Mutating a nanobody against holo-[acyl-carrier-protein] synthase

The surface this nanobody covers is a largely hydrophobic stretch of beta sheet on holo-[acyl-carrier-protein] synthase from Candidatus Pelagibacterales. Every structure and outcome here is computed, with binding judged from predicted complexes rather than measured.

Target sequence: MRIVGIGVDIIENKRIKNSLKNLKFRKRIYSTKELAQSSLSKNKVGFFSKRFAAKEAFAKALGTGFSGNLNFKDIEIVNDKKGKPYYLKSKKISKIIHKNFNIKKYNCFLSISDEKDYSTAFTIIQSI

Starting nanobody: QVQLVESGGGLVQTGDSLRLSCAASGRISSIIVMGWFRQAPGKERELVAAIIVALGMSYYADFAKGRFTISRDNAKNMLYLRMSSLKPEDTAVYYCAAITRSKGAKWGNLTQYWGQGTQVTVSS

Structure prediction before any mutation:
Amino acid sequence: MRIVGIGVDIIENKRIKNSLKNLKFRKRIYSTKELAQSSLSKNKVGFFSKRFAAKEAFAKALGTGFSGNLNFKDIEIVNDKKGKPYYLKSKKISKIIHKNFNIKKYNCFLSISDEKDYSTAFTIIQSI
Amino acid sequence: QVQLVESGGGLVQTGDSLRLSCAASGRISSIIVMGWFRQAPGKERELVAAIIVALGMSYYADFAKGRFTISRDNAKNMLYLRMSSLKPEDTAVYYCAAITRSKGAKWGNLTQYWGQGTQVTVSS
């Protein structure tokens, strides 16, 4: 096991609350799946803030940030049956990881935490 | 180069608490993350908890939330893991890890250092 990338992000929930008023922002940042999942959340600002932080942390872990080829909604966060958040694997993300780190098998660690005023995410990308 | 030495492992009973310690020495100013990983027999090494040094913020695996606390004493260059409400499933070798970023690398090349590990055994 080798750690190839790490990323952390902290975001004020108020900033996301304000940005969510803009439909173009919502559609640019969140996937259709994530937008649909938000309808089940009692705390929508928290839901979106945590995912925004997780997307930023992942982009930092890649070492490139967001580029013309990588968009926010390409990085999808889903929950397993126990409610644990994780990054959905996709061919696009796997190609980017292969290009950046020259690895084919990988795992991503995601830890999301929040408080009243902010959300934070920590990401590790590791080769298998 | 960074050296890491863990201590504090042992045999305990279900429900007990235990504190692991990790002494860091060497070129510690380049450390950006410190953490605890564990490896049970026949399983892959997994993250337990980590501290982001510059931010002082801590992150936990789901199984550790509410039971384990990671902390760092900056003055002594010590990393701790306080484990409470221990379960047989927590039986593993626990490793201290430090991650450094090379200043000369364009994209922040990472180097990782590991201790030798300390055994924690939780009997039922």
């Amino acid at each position: 096991m080798r750690i190839v990338g790490i990323g952390v992000d902290i975001i004020e929930n108020k900033r996301i609350k304000n940005s969510l008023k803009n439909l173009k922002f919502r559609k640019r940042i969140y996937s259709t799946k994530e937008l649909a999942q938000s309808s089940l959340s009692k705390n929508k600002v928290g839901f979106f803030s945590k995912r925004f932080a997780a997307k930023e942390a992942f982009a930092k872990a890649l070492g490139t940030g967001f580029s013309g080829n990588l968009n926010f909604k390409d990085i999808e966060i889903v929950n397993d049956k126990k409610g644990k958040p994780y990054y959905l694997k996709s061919k696009k993300i796997s190609k980017i990881i292969h290009k950046n780190f020259n690895i084919k098998k990988y795992n991503c660690f995601l830890s999301i935490s929040d408080e009243k005023d902010y959300s934070t995410a920590f990401t590790i990308i590791q080769s298998i | 180069q960074v050296q890491l030495v863990e201590s504090g492992g042992g045999l305990v009973q279900t429900g007990d608490s235990l504190r692991l310690s990790c002494a860091a020495s060497g070129r510690i100013s380049s450390i950006i993350v410190m953490g605890w990983f564990r490896q049970a027999p026949g399983k892959e090494r997994e993250l337990v908890a980590a501290i982001i040094v510059a931010l002082g913020m801590s992150y936990y695996a789901d199984f550790a939330k509410g039971r384990f606390t990671i902390s760092r004493d900056n003055a002594k260059n010590m990393l701790y893991l306080r484990m409470s409400s221990l379960k047989p499933e927590d039986t593993a070798v626990y490793y201290c890890a430090a991650i450094t970023r090379s200043k000369g690398a364009k994209w922040g090349n990472l180097t990782q250092y590991w201790g030798q590990g300390t055994q924690v055994t939780v009997s039922s």

Numbering is sequential along each chain, with no antibody scheme applied. At the outset, CDR1 and CDR3 lie on the target's first strand, around Ile3 and Ile6, while CDR2 covers target Val8, Ile10, Thr120 and Phe122. Each mutant is built from, and compared with, the incumbent, the best design so far.

The first mutant puts glycine in place of Leu55, leucine in place of Ile99 and asparagine in place of Gln112. It ranks far lower, with no reliable pose. Originally, Ile99 rests on target Ile3 and Ile6, Gln112 hydrogen-bonds to the Ile3 backbone, and Leu55 grazes target Val8 and Ile10. Any of the three mutations could be responsible.

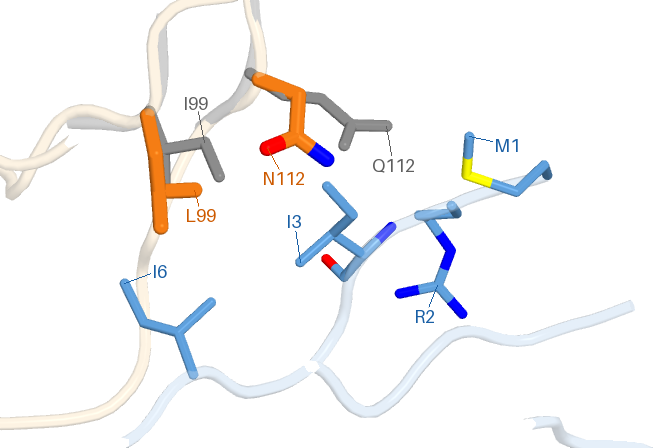
Asn112 and Leu99 near target Met1, Arg2, Ile3 and Ile6, with old side chains gray, new ones orange and the target blue. Dashes in these pictures mark polar contacts in a single prediction; the discussion ignores those that don't recur across predictions.

With lysine in place of Met57 in CDR2, predicted affinity falls sharply. Methionine lies against target Ile10 and Thr120, where a charge may be a poor substitute, though the model gives no trustworthy complex to inspect.

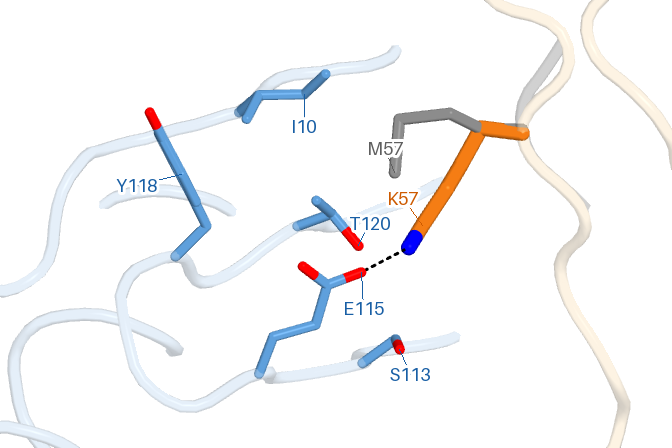
Lysine in place of Met57, with target Ile10, Glu115 and Thr120.

Aspartate in place of Gln112 ranks higher and becomes the incumbent. This CDR3 residue stays against target Arg2 and now also packs on Ile3, though the backbone hydrogen bond is absent from this model. A negative charge plausibly suits the neighboring arginine, even without a modelled salt bridge.

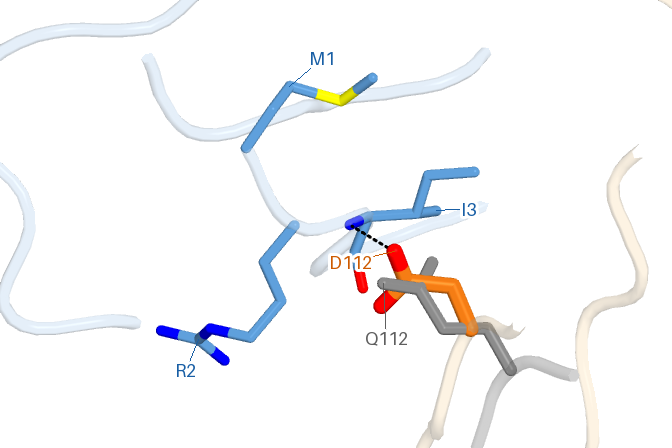
Aspartate in place of Gln112, with target Met1, Arg2 and Ile3.

Next comes tyrosine in place of Leu110, also in CDR3, and the predicted effect is negative. Leucine covers target Gly5 and Ile6; tyrosine keeps both and adds Val4. The contacts do not explain the loss, but the rigid ring may fit the strand less comfortably.

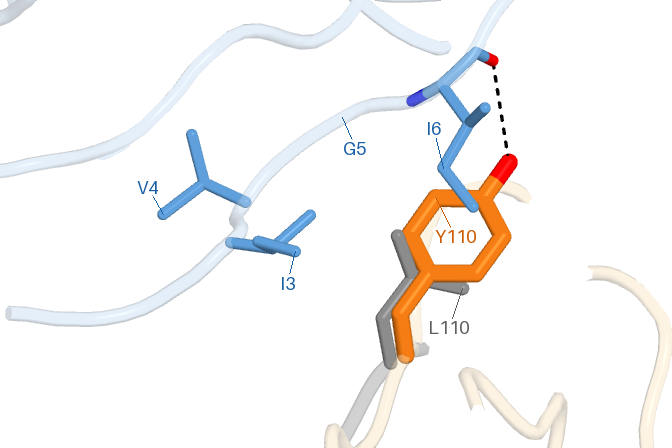
Tyrosine in place of Leu110, with target Ile3 through Ile6.

Arginine in place of Met57 leaves the ranking about level, so methionine stays. Arginine keeps target Ile10, gives up Thr120 and forms a salt bridge with Glu115. The ion pair may just repay the lost packing.

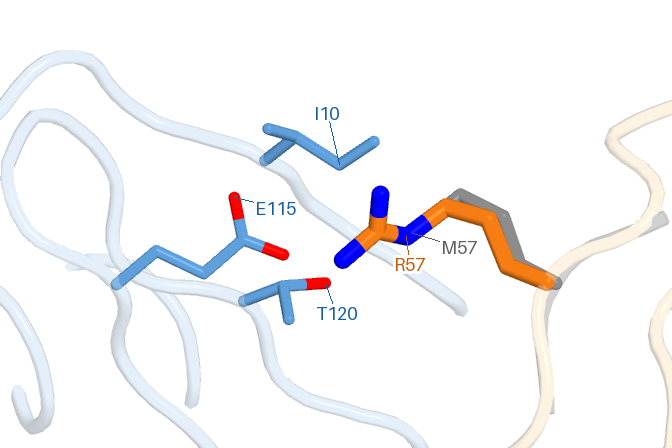
Arginine in place of Met57, with target Ile10, Glu115 and Thr120.

Combining proline in place of Ile52, tryptophan in place of Tyr59 and arginine in place of Asp112 makes binding far less likely, by the model. No credible pose emerges, and each mutation is suspect. Proline could distort CDR2 where it meets target Phe122, tryptophan could crowd the tyrosine's site over target Val8 and Thr120, and arginine brings a like charge toward target Arg2.

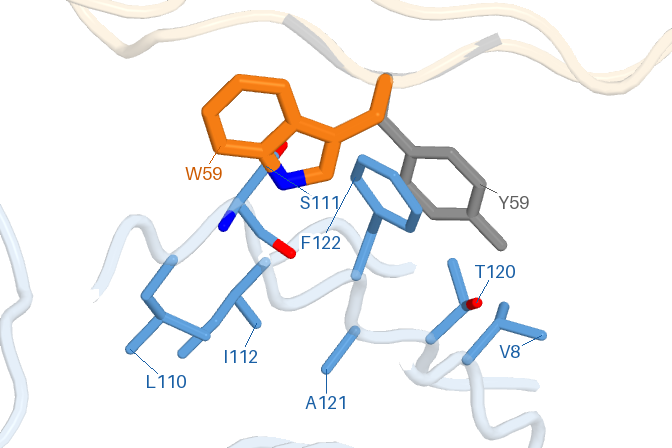
Tryptophan in place of Tyr59, with target Val8, Ser111, Thr120 and Phe122.

Tryptophan in place of Ile99 in CDR3 ranks much lower. Isoleucine touches target Ile3 in the incumbent; the indole reaches Ile6 too, but the whole nanobody shifts. New contacts appear, including a salt bridge from binder Asp62 to target Lys84. Meanwhile, binder Ile32 leaves target Ile6, Tyr59 stops packing on target Thr120, and Glu44 loses a hydrogen bond to target Asn107. The ring seems too bulky for the original fit.

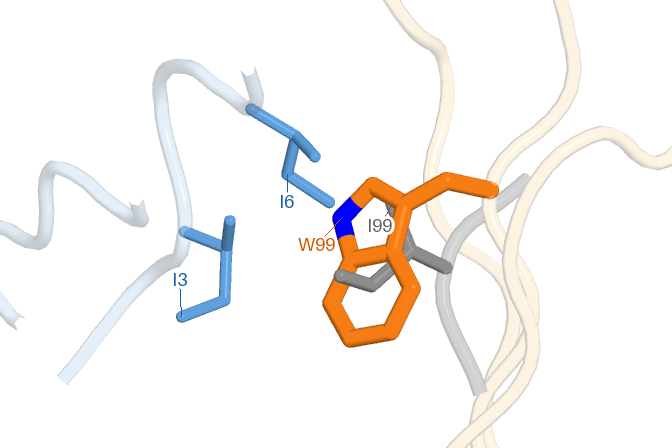
Tryptophan in place of Ile99, with target Ile3 and Ile6.

Predicted affinity rises with proline in place of Trp107, and this mutant takes over as incumbent. The tryptophan has no consistent partner, whereas proline sits against target Gly63, in a loop. Its compact ring may let CDR3 approach more closely, or stiffen it in a useful shape.

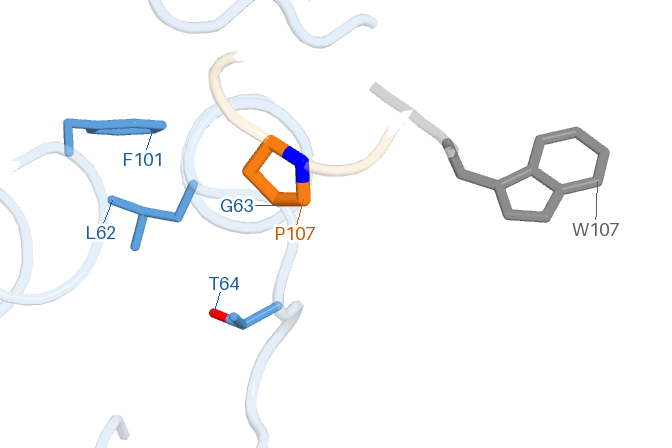
Proline in place of Trp107, with target Leu62, Gly63, Thr64 and Phe101.

For valine in place of Ile32 in CDR1, the predicted effect is strongly negative. Isoleucine packs against target Ile6, which valine, one carbon shorter, only brushes. Framework Trp114 also loses target Ile3, suggesting that this small contact helps seat the nanobody along the strand.

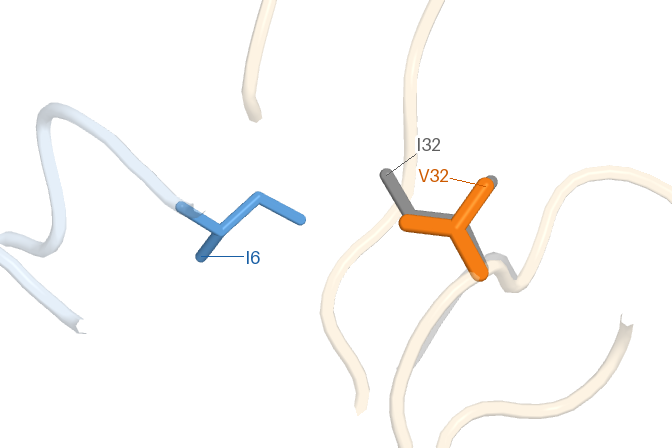
Valine in place of Ile32, with target Ile6.

Glutamate in place of Thr111 in CDR3 ranks lower. Neither side chain touches the target consistently, so the contacts offer no explanation.

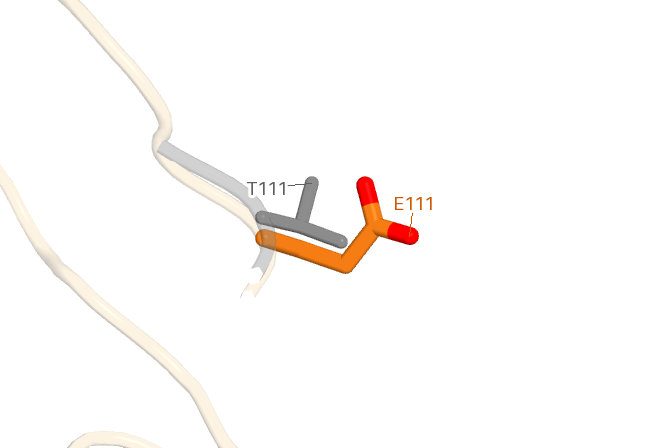
Glutamate in place of Thr111, with no target residue close enough to draw.

The next mutant carries valine in place of Leu55, phenylalanine in place of Tyr59 and glycine in place of Leu110, and predicted affinity drops steeply. Val55 loses a faint touch on target Val8. Phe59 keeps most of the ring contacts but loses target Ala121 and, lacking a hydroxyl, the hydrogen bond to Thr120. Gly110 gives up target Val4, Gly5 and Ile6, merely skimming Ile3, and binder Pro107 leaves target Gly63. These losses cannot be weighed separately.

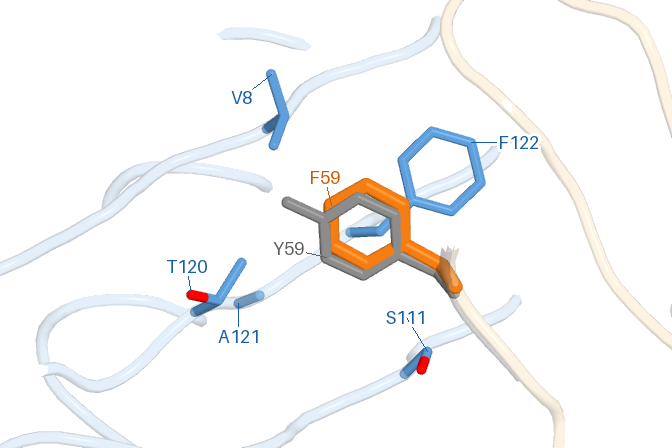
Phenylalanine in place of Tyr59, with target Val8, Ser111, Thr120, Ala121 and Phe122.

Valine in place of Ile52, glutamine in place of Tyr59 and tyrosine in place of Asp112 together rank far lower, without a dependable pose. Glutamine removes the ring spanning target Val8, Ser111 and Phe122, tyrosine removes the acid beside target Arg2, and valine shortens a side chain touching Phe122. No single culprit can be named.

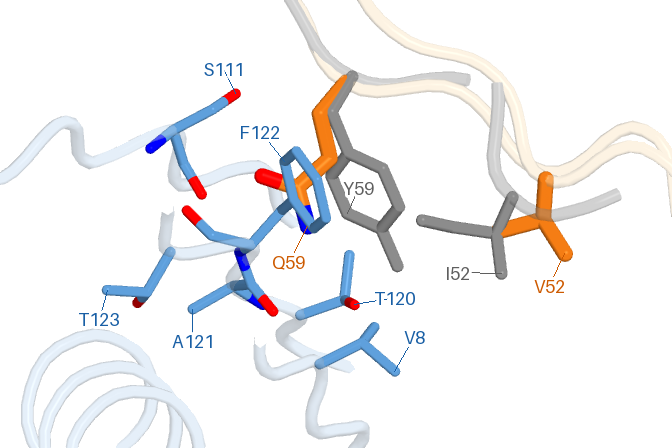
Gln59 and Val52, with target Val8, Ser111, Thr120 and Phe122.

Lysine in place of Met57, now on the incumbent with Asp112 and Pro107, is less likely to bind, by the model. This time there is a pose: lysine keeps target Thr120 but loses Ile10. Unlike arginine, it forms no salt bridge with Glu115, so it apparently surrenders packing without compensation.

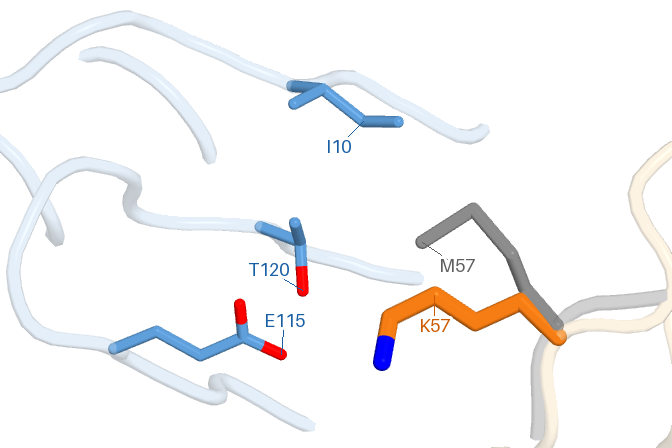
Lysine in place of Met57, beside target Ile10, Glu115 and Thr120.

With proline in place of Gly108, predicted affinity falls. The glycine lightly touches target Val4 and Phe101, and proline holds neither. CDR3 may need glycine's backbone freedom directly after Pro107.

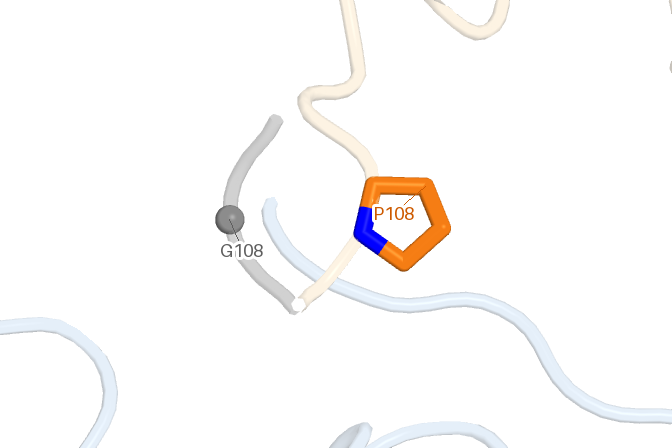
Proline in place of Gly108, with no target residue within drawing range.

Tyrosine in place of Leu55, arginine in place of Ile99 and leucine in place of Gly108 have a large negative predicted effect, and the model cannot place the nanobody with confidence. A charge against target Ile3, where Ile99 sits, is a plausible cause. So is added bulk where Leu55 and Gly108 only graze the target.

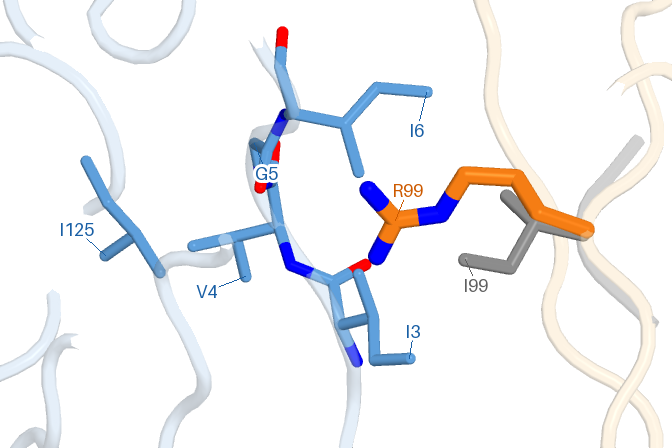
Arginine in place of Ile99, with target Ile3 through Ile6 and Ile125.

Tyrosine in place of Leu110, retried on the current incumbent, again ranks lower. Both side chains cover target Val4, Gly5 and Ile6, but other contacts move. Binder Ile99 gains target Ile6 while Ile32 loses it, Leu47 leaves target Ile124, and Asp112 leaves target Arg2. The ring appears to keep its own contacts at the expense of others.

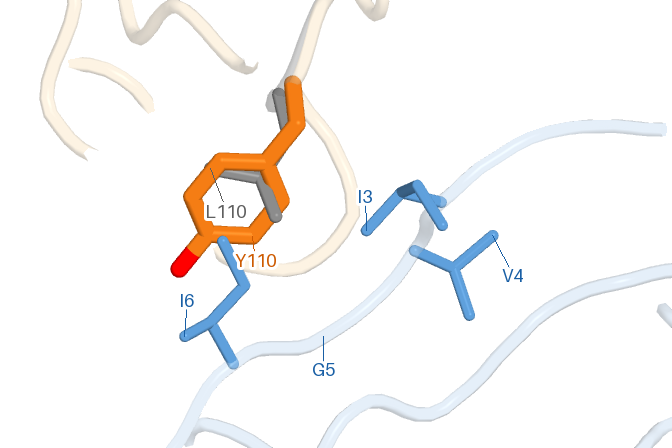
Tyrosine in place of Leu110, beside target Ile3, Val4, Gly5 and Ile6.

With leucine in place of Met34, valine in place of Ile52 and arginine in place of Met57, predicted affinity rises, and the mutations are kept. Position 34 in CDR1 has no lasting target contact either way. Val52 still meets target Phe122, which binder Val33 now reaches too, perhaps because there is more room. Arg57 trades packing on target Ile10 and Thr120 for the Glu115 salt bridge. Arginine alone made little difference earlier, so the credit belongs to the combination.

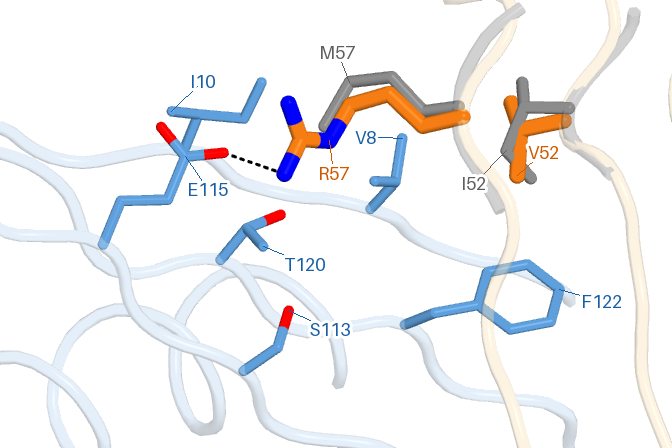
Arg57 and Val52, with target Val8, Ile10, Glu115, Thr120 and Phe122.

That mutant is the best overall. It carries Leu34, Val52, Arg57, Pro107 and Asp112, ranks far higher than the starting nanobody, and has a confidently predicted interface.

Final nanobody: QVQLVESGGGLVQTGDSLRLSCAASGRISSIIVLGWFRQAPGKERELVAAIVVALGRSYYADFAKGRFTISRDNAKNMLYLRMSSLKPEDTAVYYCAAITRSKGAKPGNLTDYWGQGTQVTVSS

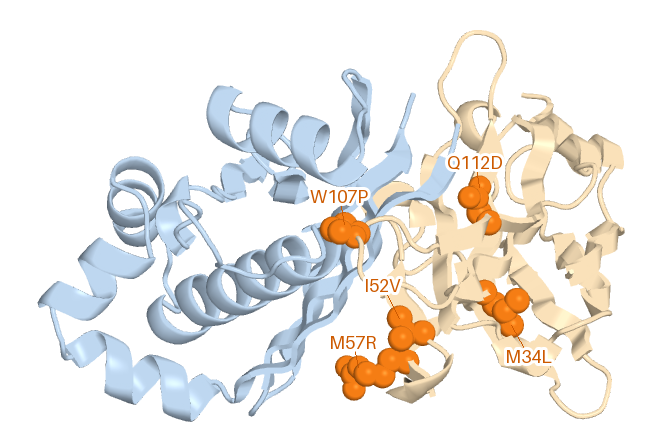
The final complex, with the target pale blue, the nanobody pale orange and the mutated side chains as orange spheres.

Along the target's first strand, the predictions favor closely fitted aliphatic side chains: binder Ile32 on Ile6, Ile99 on Ile3, and Leu110 across Val4 to Ile6. Target Phe122 is covered by binder Val33, Leu47, Ala50, Val52 and Tyr59. That tyrosine also hydrogen-bonds to target Thr120 and looks worth keeping, although it is never mutated alone. Framework Phe37, Arg45 and Trp114 cover the target's N-terminal end, and remain untested.

Around this core, the model favors aspartate at binder position 112 beside target Arg2, and proline followed by glycine at 107 and 108, near target Gly63 and Phe101. Position 57 accepts methionine for packing or arginine for pairing with target Glu115. The predictions argue against lysine there, tryptophan at 99, tyrosine at 110, glutamate at 111, and shortening Ile32 by even one carbon.